User: The target is human centrosomal protein of 57 kDa: MGHHHHHHSHMKQVSSRGGKSKKLSVTPPSSNGINEELSEVLQTLQDEFGQMSFDHQQLAKLIQESPTVELKDKLECELEALVGRMEAKANQITKVRKYQAQLEKQKLEKQ

The starting binder is a nanobody: QVQLQESGGGLVQPGGSLRLSCAASGTTSEFYFMGWYRQAPGKERELVASIFNGGATNYAESVEGRFTISRDNVKNTLYLQMNSLKPEDTAMYYCRDFQSLSWGQGTQVTVSS

A model of the two together, with the target as the first chain:
Amino acid sequence: MGHHHHHHSHMKQVSSRGGKSKKLSVTPPSSNGINEELSEVLQTLQDEFGQMSFDHQQLAKLIQESPTVELKDKLECELEALVGRMEAKANQITKVRKYQAQLEKQKLEKQ
Amino acid sequence: QVQLQESGGGLVQPGGSLRLSCAASGTTSEFYFMGWYRQAPGKERELVASIFNGGATNYAESVEGRFTISRDNVKNTLYLQMNSLKPEDTAMYYCRDFQSLSWGQGTQVTVSS
Repeated sequence: MGHHHHHHSHMKQVSSRGGKSKKLSVTPPSSNGINEELSEVLQTLQDEFGQMSFDHQQLAKLIQESPTVELKDKLECELEALVGRMEAKANQITKVRKYQAQLEKQKLEKQ
Repeated sequence: QVQLQESGGGLVQPGGSLRLSCAASGTTSEFYFMGWYRQAPGKERELVASIFNGGATNYAESVEGRFTISRDNVKNTLYLQMNSLKPEDTAMYYCRDFQSLSWGQGTQVTVSS
């Protein structure tokens, strides 16, 4: 399920890879075309989660180094909010991966 | 007062597999958000994979497609299945509970021919 995708770190930021902007977005895509688009969305979501993971680590350091209980409590509220946003992003990633897996399974069953 | 105990590390050849385990215990009742970090000699600890209680997961790009994080909520145990291992995966692997900010003591993974 969740292996993916483009562990080839920087090849994926090539925006020209089949990513014609919105010229034909009205046409219903084939299952192959949809899977490629989902892979691009997945990469974007993973990059955003990666930034959130870095922010989480930085907040954790600030909490550990806080000189007062008042500042620590404020930063812990910020950390809790960040964790909520990270979970929401991870849920989006999980949904995209499940849909990709279902499309791949349906493709194999049609063969 | 969260205690985390990692196990399952060892020496393996490139292309091999290992499964890490982390038993979690303590006074917290949920272990809502957990993950695996790793630290190679001379480097900072880096997040490898994380998982929320509801099952949502995330992976570092360098391990995507090769590693799988999972959890057993009955045993309060976190797992990391590591496949297609490479020499750059050599590191001490740490389990973390992100709510309590607790760490385990680590388990060594060495990938060498």

Where do they meet?

Model: On a helical surface spanning target residues Q43 to Q64 and L79 to R97. The binder's CDR1 and CDR2 loops cover a hydrophobic patch of target F49, V83, M86 and A90, beside the acidic E87. CDR3 lies against target H56 and A60, and framework E64 forms a salt bridge with target R97. Numbering is sequential along each chain, not an antibody scheme. All structures and binding effects here are computed predictions, not laboratory measurements.

User: Making T28→I, Y32→L and A56→S together would impair recognition of the target. True?

Model: True, predicted recognition is severely impaired. In the starting binder, T28 has no steady contact, Y32 rests on target V83 and hydrogen-bonds to E87, and A56 touches target A90. The variant has no reliable pose. Losing the tyrosine's bond may matter, but no single change can be blamed.

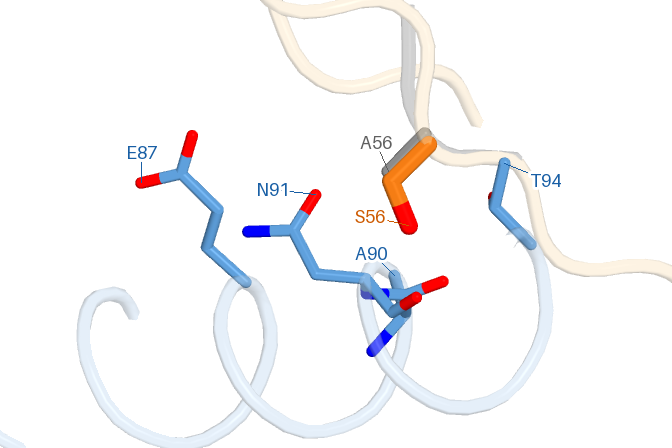
A56→S overlaid on the earlier pose, with the old side chain gray, the new one orange, and target E87, A90, N91 and T94 blue. Only one of the repeated predictions is pictured each time, with dashes for its possible hydrogen bonds; some don't hold up in repeat predictions, and the text doesn't count them.

User: What's the binding verdict on F52→W?

Model: Unfavorable: much weaker predicted binding. F52, in CDR2, nestles among target F49, V83, M86, E87 and A90. With tryptophan the binder cannot be placed confidently, suggesting that the larger ring does not fit.

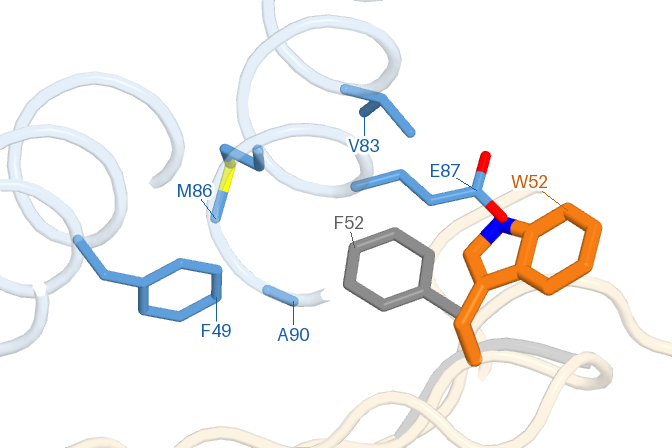
F52→W overlaid on the earlier pose, with target F49, V83, M86, E87 and A90.

User: Is the A56→N variant worse at binding than the running best?

Model: Yes, it is predicted to be far worse. The alanine's methyl group sits against target A90, and with asparagine no convincing complex forms. The longer amide side chain may be hard to accommodate so near the helix.

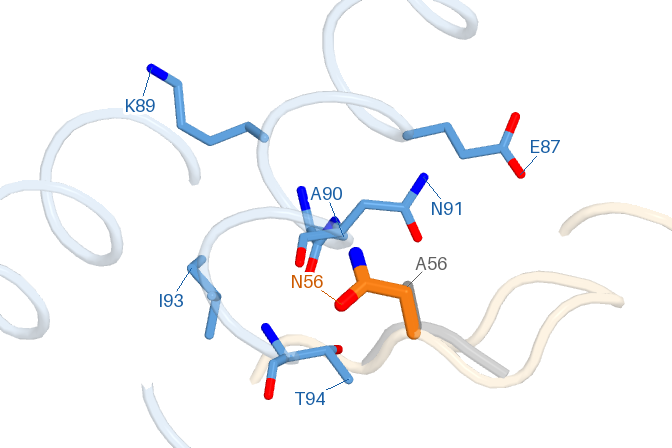
A56→N overlaid on the earlier pose, near target E87, A90 and N91.

User: Any binding penalty from F52→N?

Model: Yes, a predicted penalty, so the starting design remains the running best. The pose becomes uncertain, probably because a small polar amide cannot replace a phenyl ring against target F49, V83 and M86.

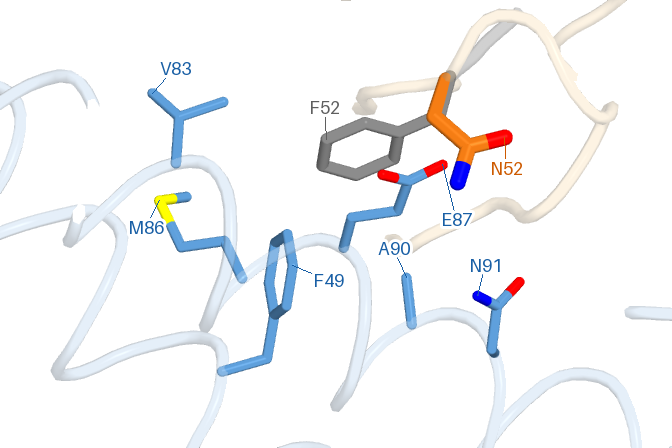
F52→N overlaid on the earlier pose, near target F49, V83, M86 and E87.

User: After N58→H, does the binder bind the target more or less avidly?

Model: More avidly, the prediction suggests, and this becomes the running best. Both residues at this CDR2 position hydrogen-bond to target Q46 and lean on F49, while binder L101 gains contact with target I63. Histidine's ring may suit the aromatic F49 better while preserving the polar bond.

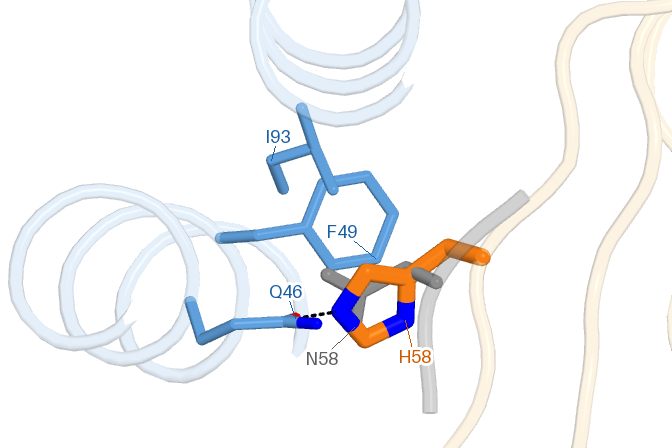
N58→H with target Q46, F49 and I93.

User: S100→T would impair recognition. True?

Model: Not true; recognition is predicted to improve, and the change is kept. In CDR3, serine has no steady contact and threonine only grazes target Q64. Binder A56 gains contact with target E87, and binder L101 shifts from target I63 to Q64. The branched side chain may help by adjusting how the loop sits.

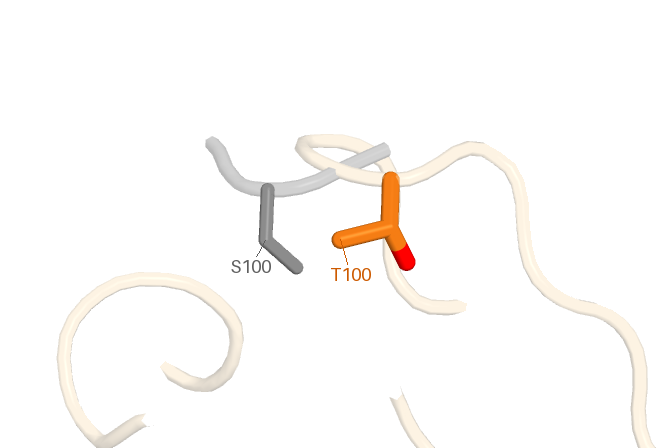
S100→T, with no target residue close enough to draw.

User: What's the verdict on F52→P?

Model: Unfavorable: modelled binding is much weaker. The ring covering target F49, V83, M86 and E87 is gone, and no dependable pose remains. Proline likely leaves that surface bare and may also distort CDR2.

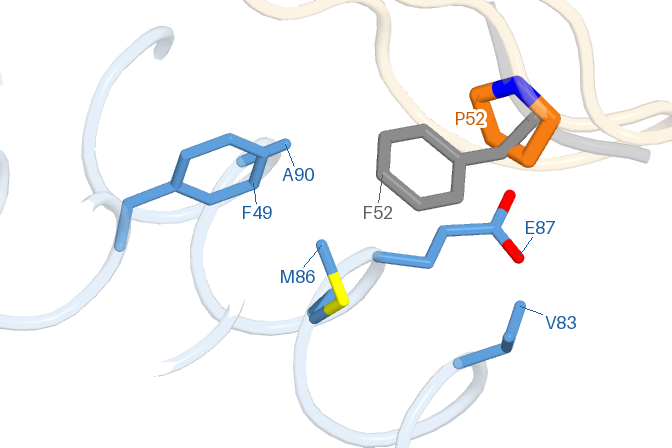
F52→P overlaid on the earlier pose, with target F49, V83, M86, E87 and A90.

User: Is the N53→V variant worse than the running best?

Model: Yes, its computed binding is worse. Binder N53 brushes target E87, whereas valine makes no lasting contact. So faint a contact explains little of the loss.

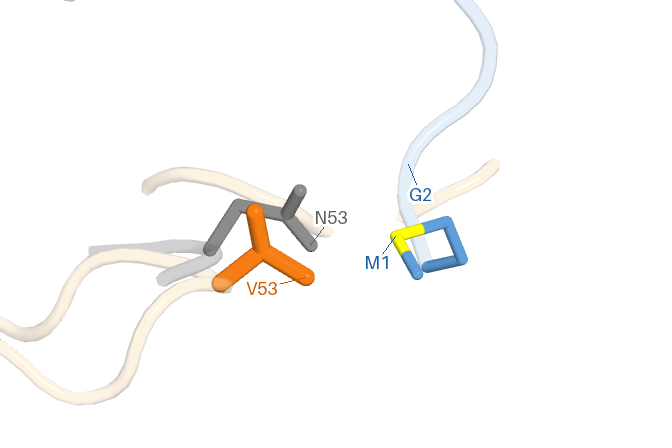
N53→V with target M1 and G2.

User: Any penalty from combining N53→R, G54→S and A56→S?

Model: None; it's a predicted bonus, and all three join the running best. R53 has no steady contact. S54 hydrogen-bonds to target E87, as the glycine backbone did. S56 keeps alanine's packing against target E87 and adds hydrogen bonds to E87 and N91. Small hydroxyl groups plausibly suit this polar edge, though the credit belongs to the combination.

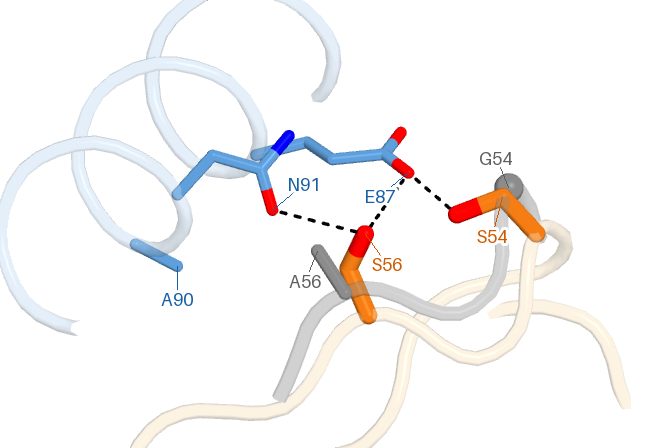
A56→S and G54→S with target E87, A90 and N91.

User: After F33→L, is binding more or less avid?

Model: More avid, by prediction, so L33 is carried forward. F33, in CDR1, contacts target H56, V83 and M86, while leucine only skims M86. However, binder Y32 gains a hydrogen bond to target H56 and packing against V83, and binder L101 reaches target Q57. The smaller residue may let others settle closer.

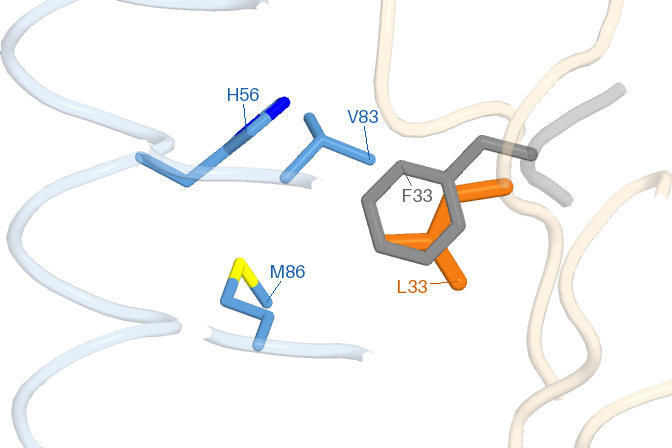
F33→L with target H56, V83 and M86.

User: Going back with S54→G would impair recognition. True?

Model: Not true; predicted recognition stays about steady, and the running best keeps S54. Glycine loses the hydrogen bond to target E87, so that bond looks dispensable. The earlier triple change probably owes more to R53, S56 or both.

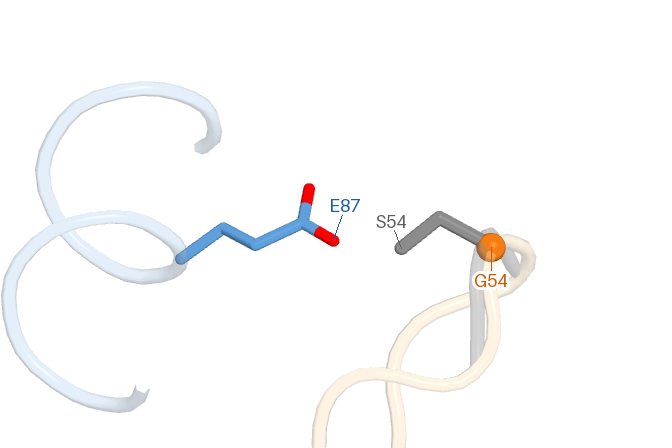
S54→G with target E87.

User: What's the binding verdict on S54→I?

Model: Unfavorable: far weaker binding is expected. Serine bonds to target E87, but with isoleucine the binder finds no clear placement. Since glycine is tolerated, the likely trouble is hydrophobic bulk beside a charged residue.

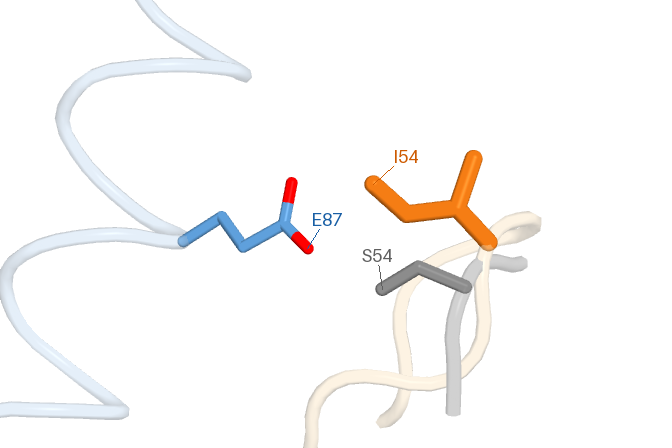
S54→I with target E87.

User: Is the H58→N variant worse at binding than the running best?

Model: Yes, far worse in the prediction. H58 hydrogen-bonds to target Q46 and rests against Q46 and F49, and reverting it leaves the pose unresolved. This supports a role for the ring, although the contacts don't explain why the starting design copes with asparagine.

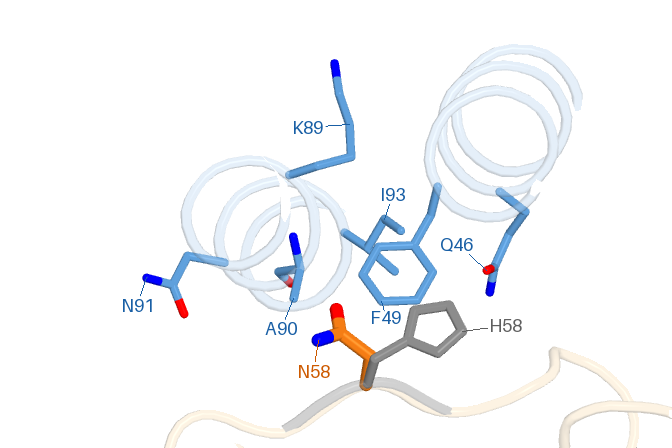
H58→N overlaid on the earlier pose, near target Q46, F49 and I93.

User: Any binding penalty from L101→P?

Model: Yes, a large predicted penalty. L101, in CDR3, lies across target Q57, A60 and K61, and proline holds none of them. Binder Y37 and R96 gain contacts with target Q57, but Y32 loses its bond to target H56 and packing on V83, and T100 loses its backbone bond to target Q64. Proline may bend the loop and shift the whole binder.

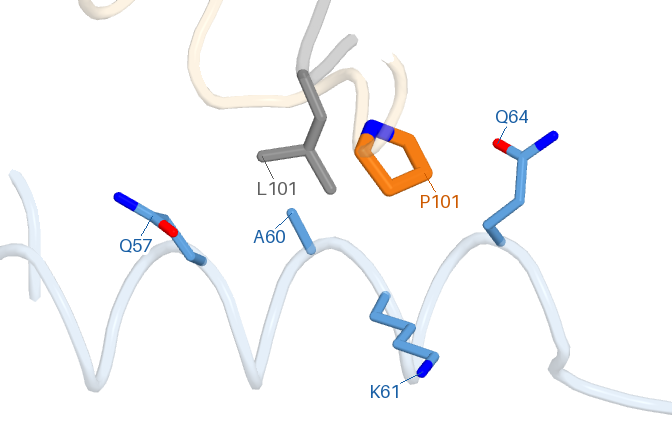
L101→P with target Q57, A60, K61 and Q64.

User: After L101→F, does the binder hold on more or less avidly?

Model: Less avidly, as modelled. Phenylalanine meets target K61 and Q64, giving up Q57 and A60. Binder Y37 gains a bond to target Q57 and F52 reaches target A90, but binder R96 and T100 lose their bonds to target Q57 and Q64. The rigid ring seems to fit this stretch less well than leucine.

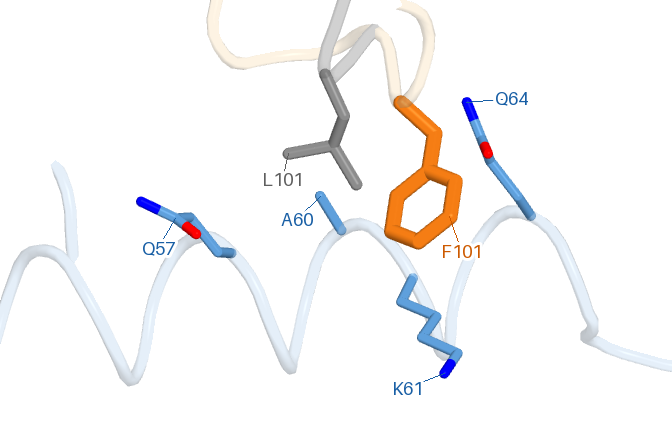
L101→F with target Q57, A60, K61 and Q64.

User: Q99→T would impair recognition. True?

Model: True, predicted recognition is impaired. Binder Q99 lightly touches target H56 and A60, while threonine has no stable contact. Binder Y59 gains a backbone bond to target R97, but R96 loses its bond to target Q57, L101 its packing there, and T100 its bond to target Q64. Glutamine may help position the rest of CDR3.

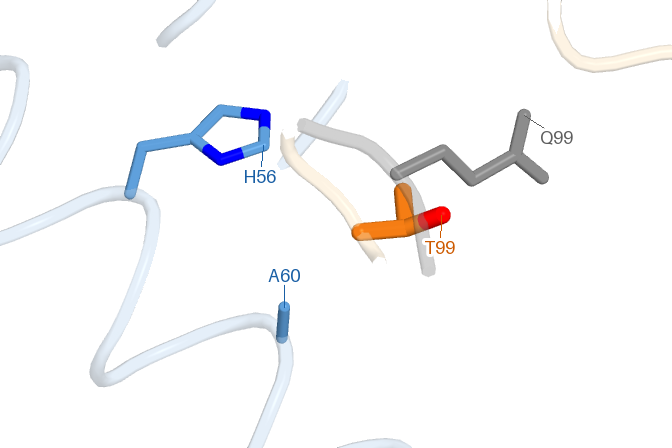
Q99→T with target H56 and A60.

User: What's the verdict on S56→K, T57→S and L101→K together?

Model: Unfavorable: much weaker computed binding, with no trustworthy pose. In the running best, S56 bonds to target E87 and N91, T57 grazes target A90 and T94, and L101 covers target Q57, A60 and K61. Long, charged lysines could disrupt either area, but the three effects cannot be separated.

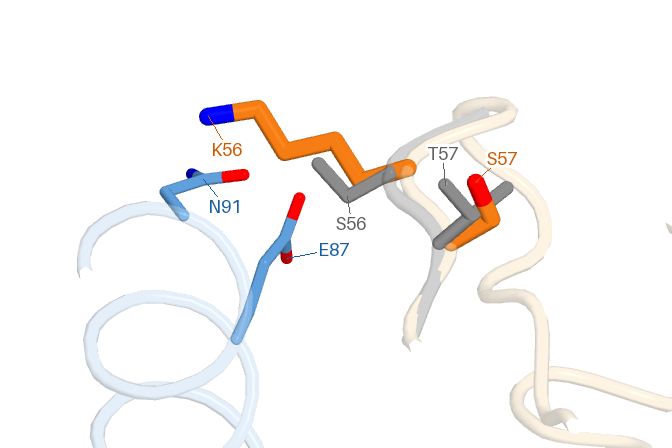
S56→K and T57→S overlaid on the earlier pose, with target E87 and N91.

User: Is the T100→Y variant worse than the running best?

Model: Yes, it is expected to bind worse. The backbone hydrogen bond from T100 to target Q64 gives way to a glancing touch, and binder L101 loses target Q57. The bulky ring may displace the loop.

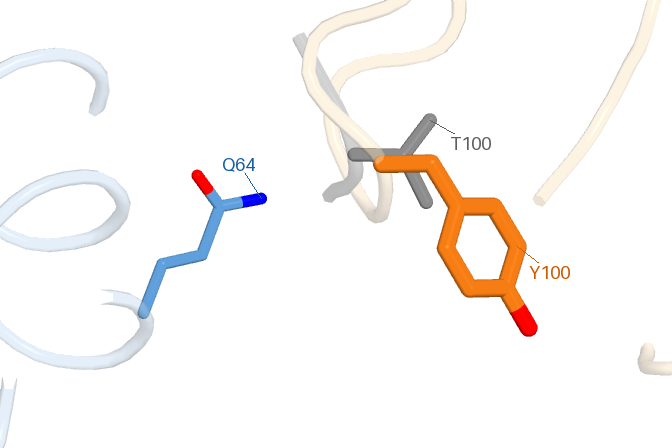
T100→Y with target Q64.

User: Which design is best overall?

Model: The one carrying F33→L, N53→R, G54→S, A56→S, N58→H and S100→T. It has a confidently modelled interface and is predicted to bind far better than the start.

Its sequence is: QVQLQESGGGLVQPGGSLRLSCAASGTTSEFYLMGWYRQAPGKERELVASIFRSGSTHYAESVEGRFTISRDNVKNTLYLQMNSLKPEDTAMYYCRDFQTLSWGQGTQVTVSS

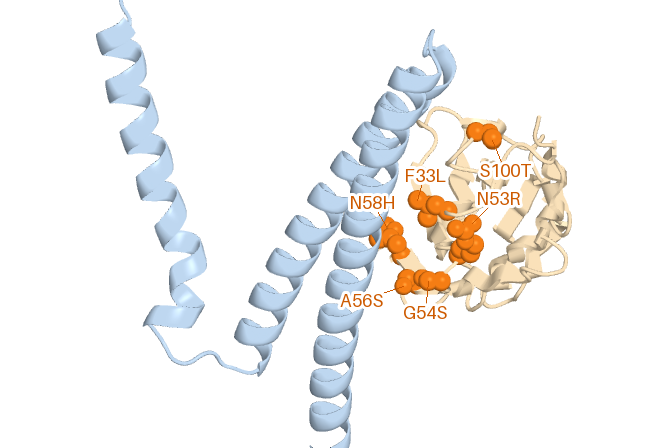
The whole final complex, target pale blue and binder pale orange, with side chains that differ from the start as orange spheres.

User: What does this target want from a binder?

Model: The predictions favor a closely fitted hydrophobic center with polar contacts around it. In CDR2, that means phenylalanine at 52 against target F49, V83 and M86, histidine at 58 against target Q46 and F49, and small residues at 54 and 56 beside target E87, with S56 also bonding to target N91.

In CDR1, they favor leucine over phenylalanine at 33, with Y32 bonding to target H56. In CDR3, they favor leucine at 101 across target Q57, A60 and K61, supported by binder Q99 and T100. Binder R96, F98 and E64 contact target Q57, H56 and R97 respectively, though no variant tests them.

The predictions disfavor tryptophan, asparagine or proline at binder position 52, valine at 53, isoleucine at 54, asparagine at 56 or 58, threonine at 99, tyrosine at 100, and proline or phenylalanine at 101. Fit appears to count for more than size, so judge each change by its neighbors' contacts as well as its own.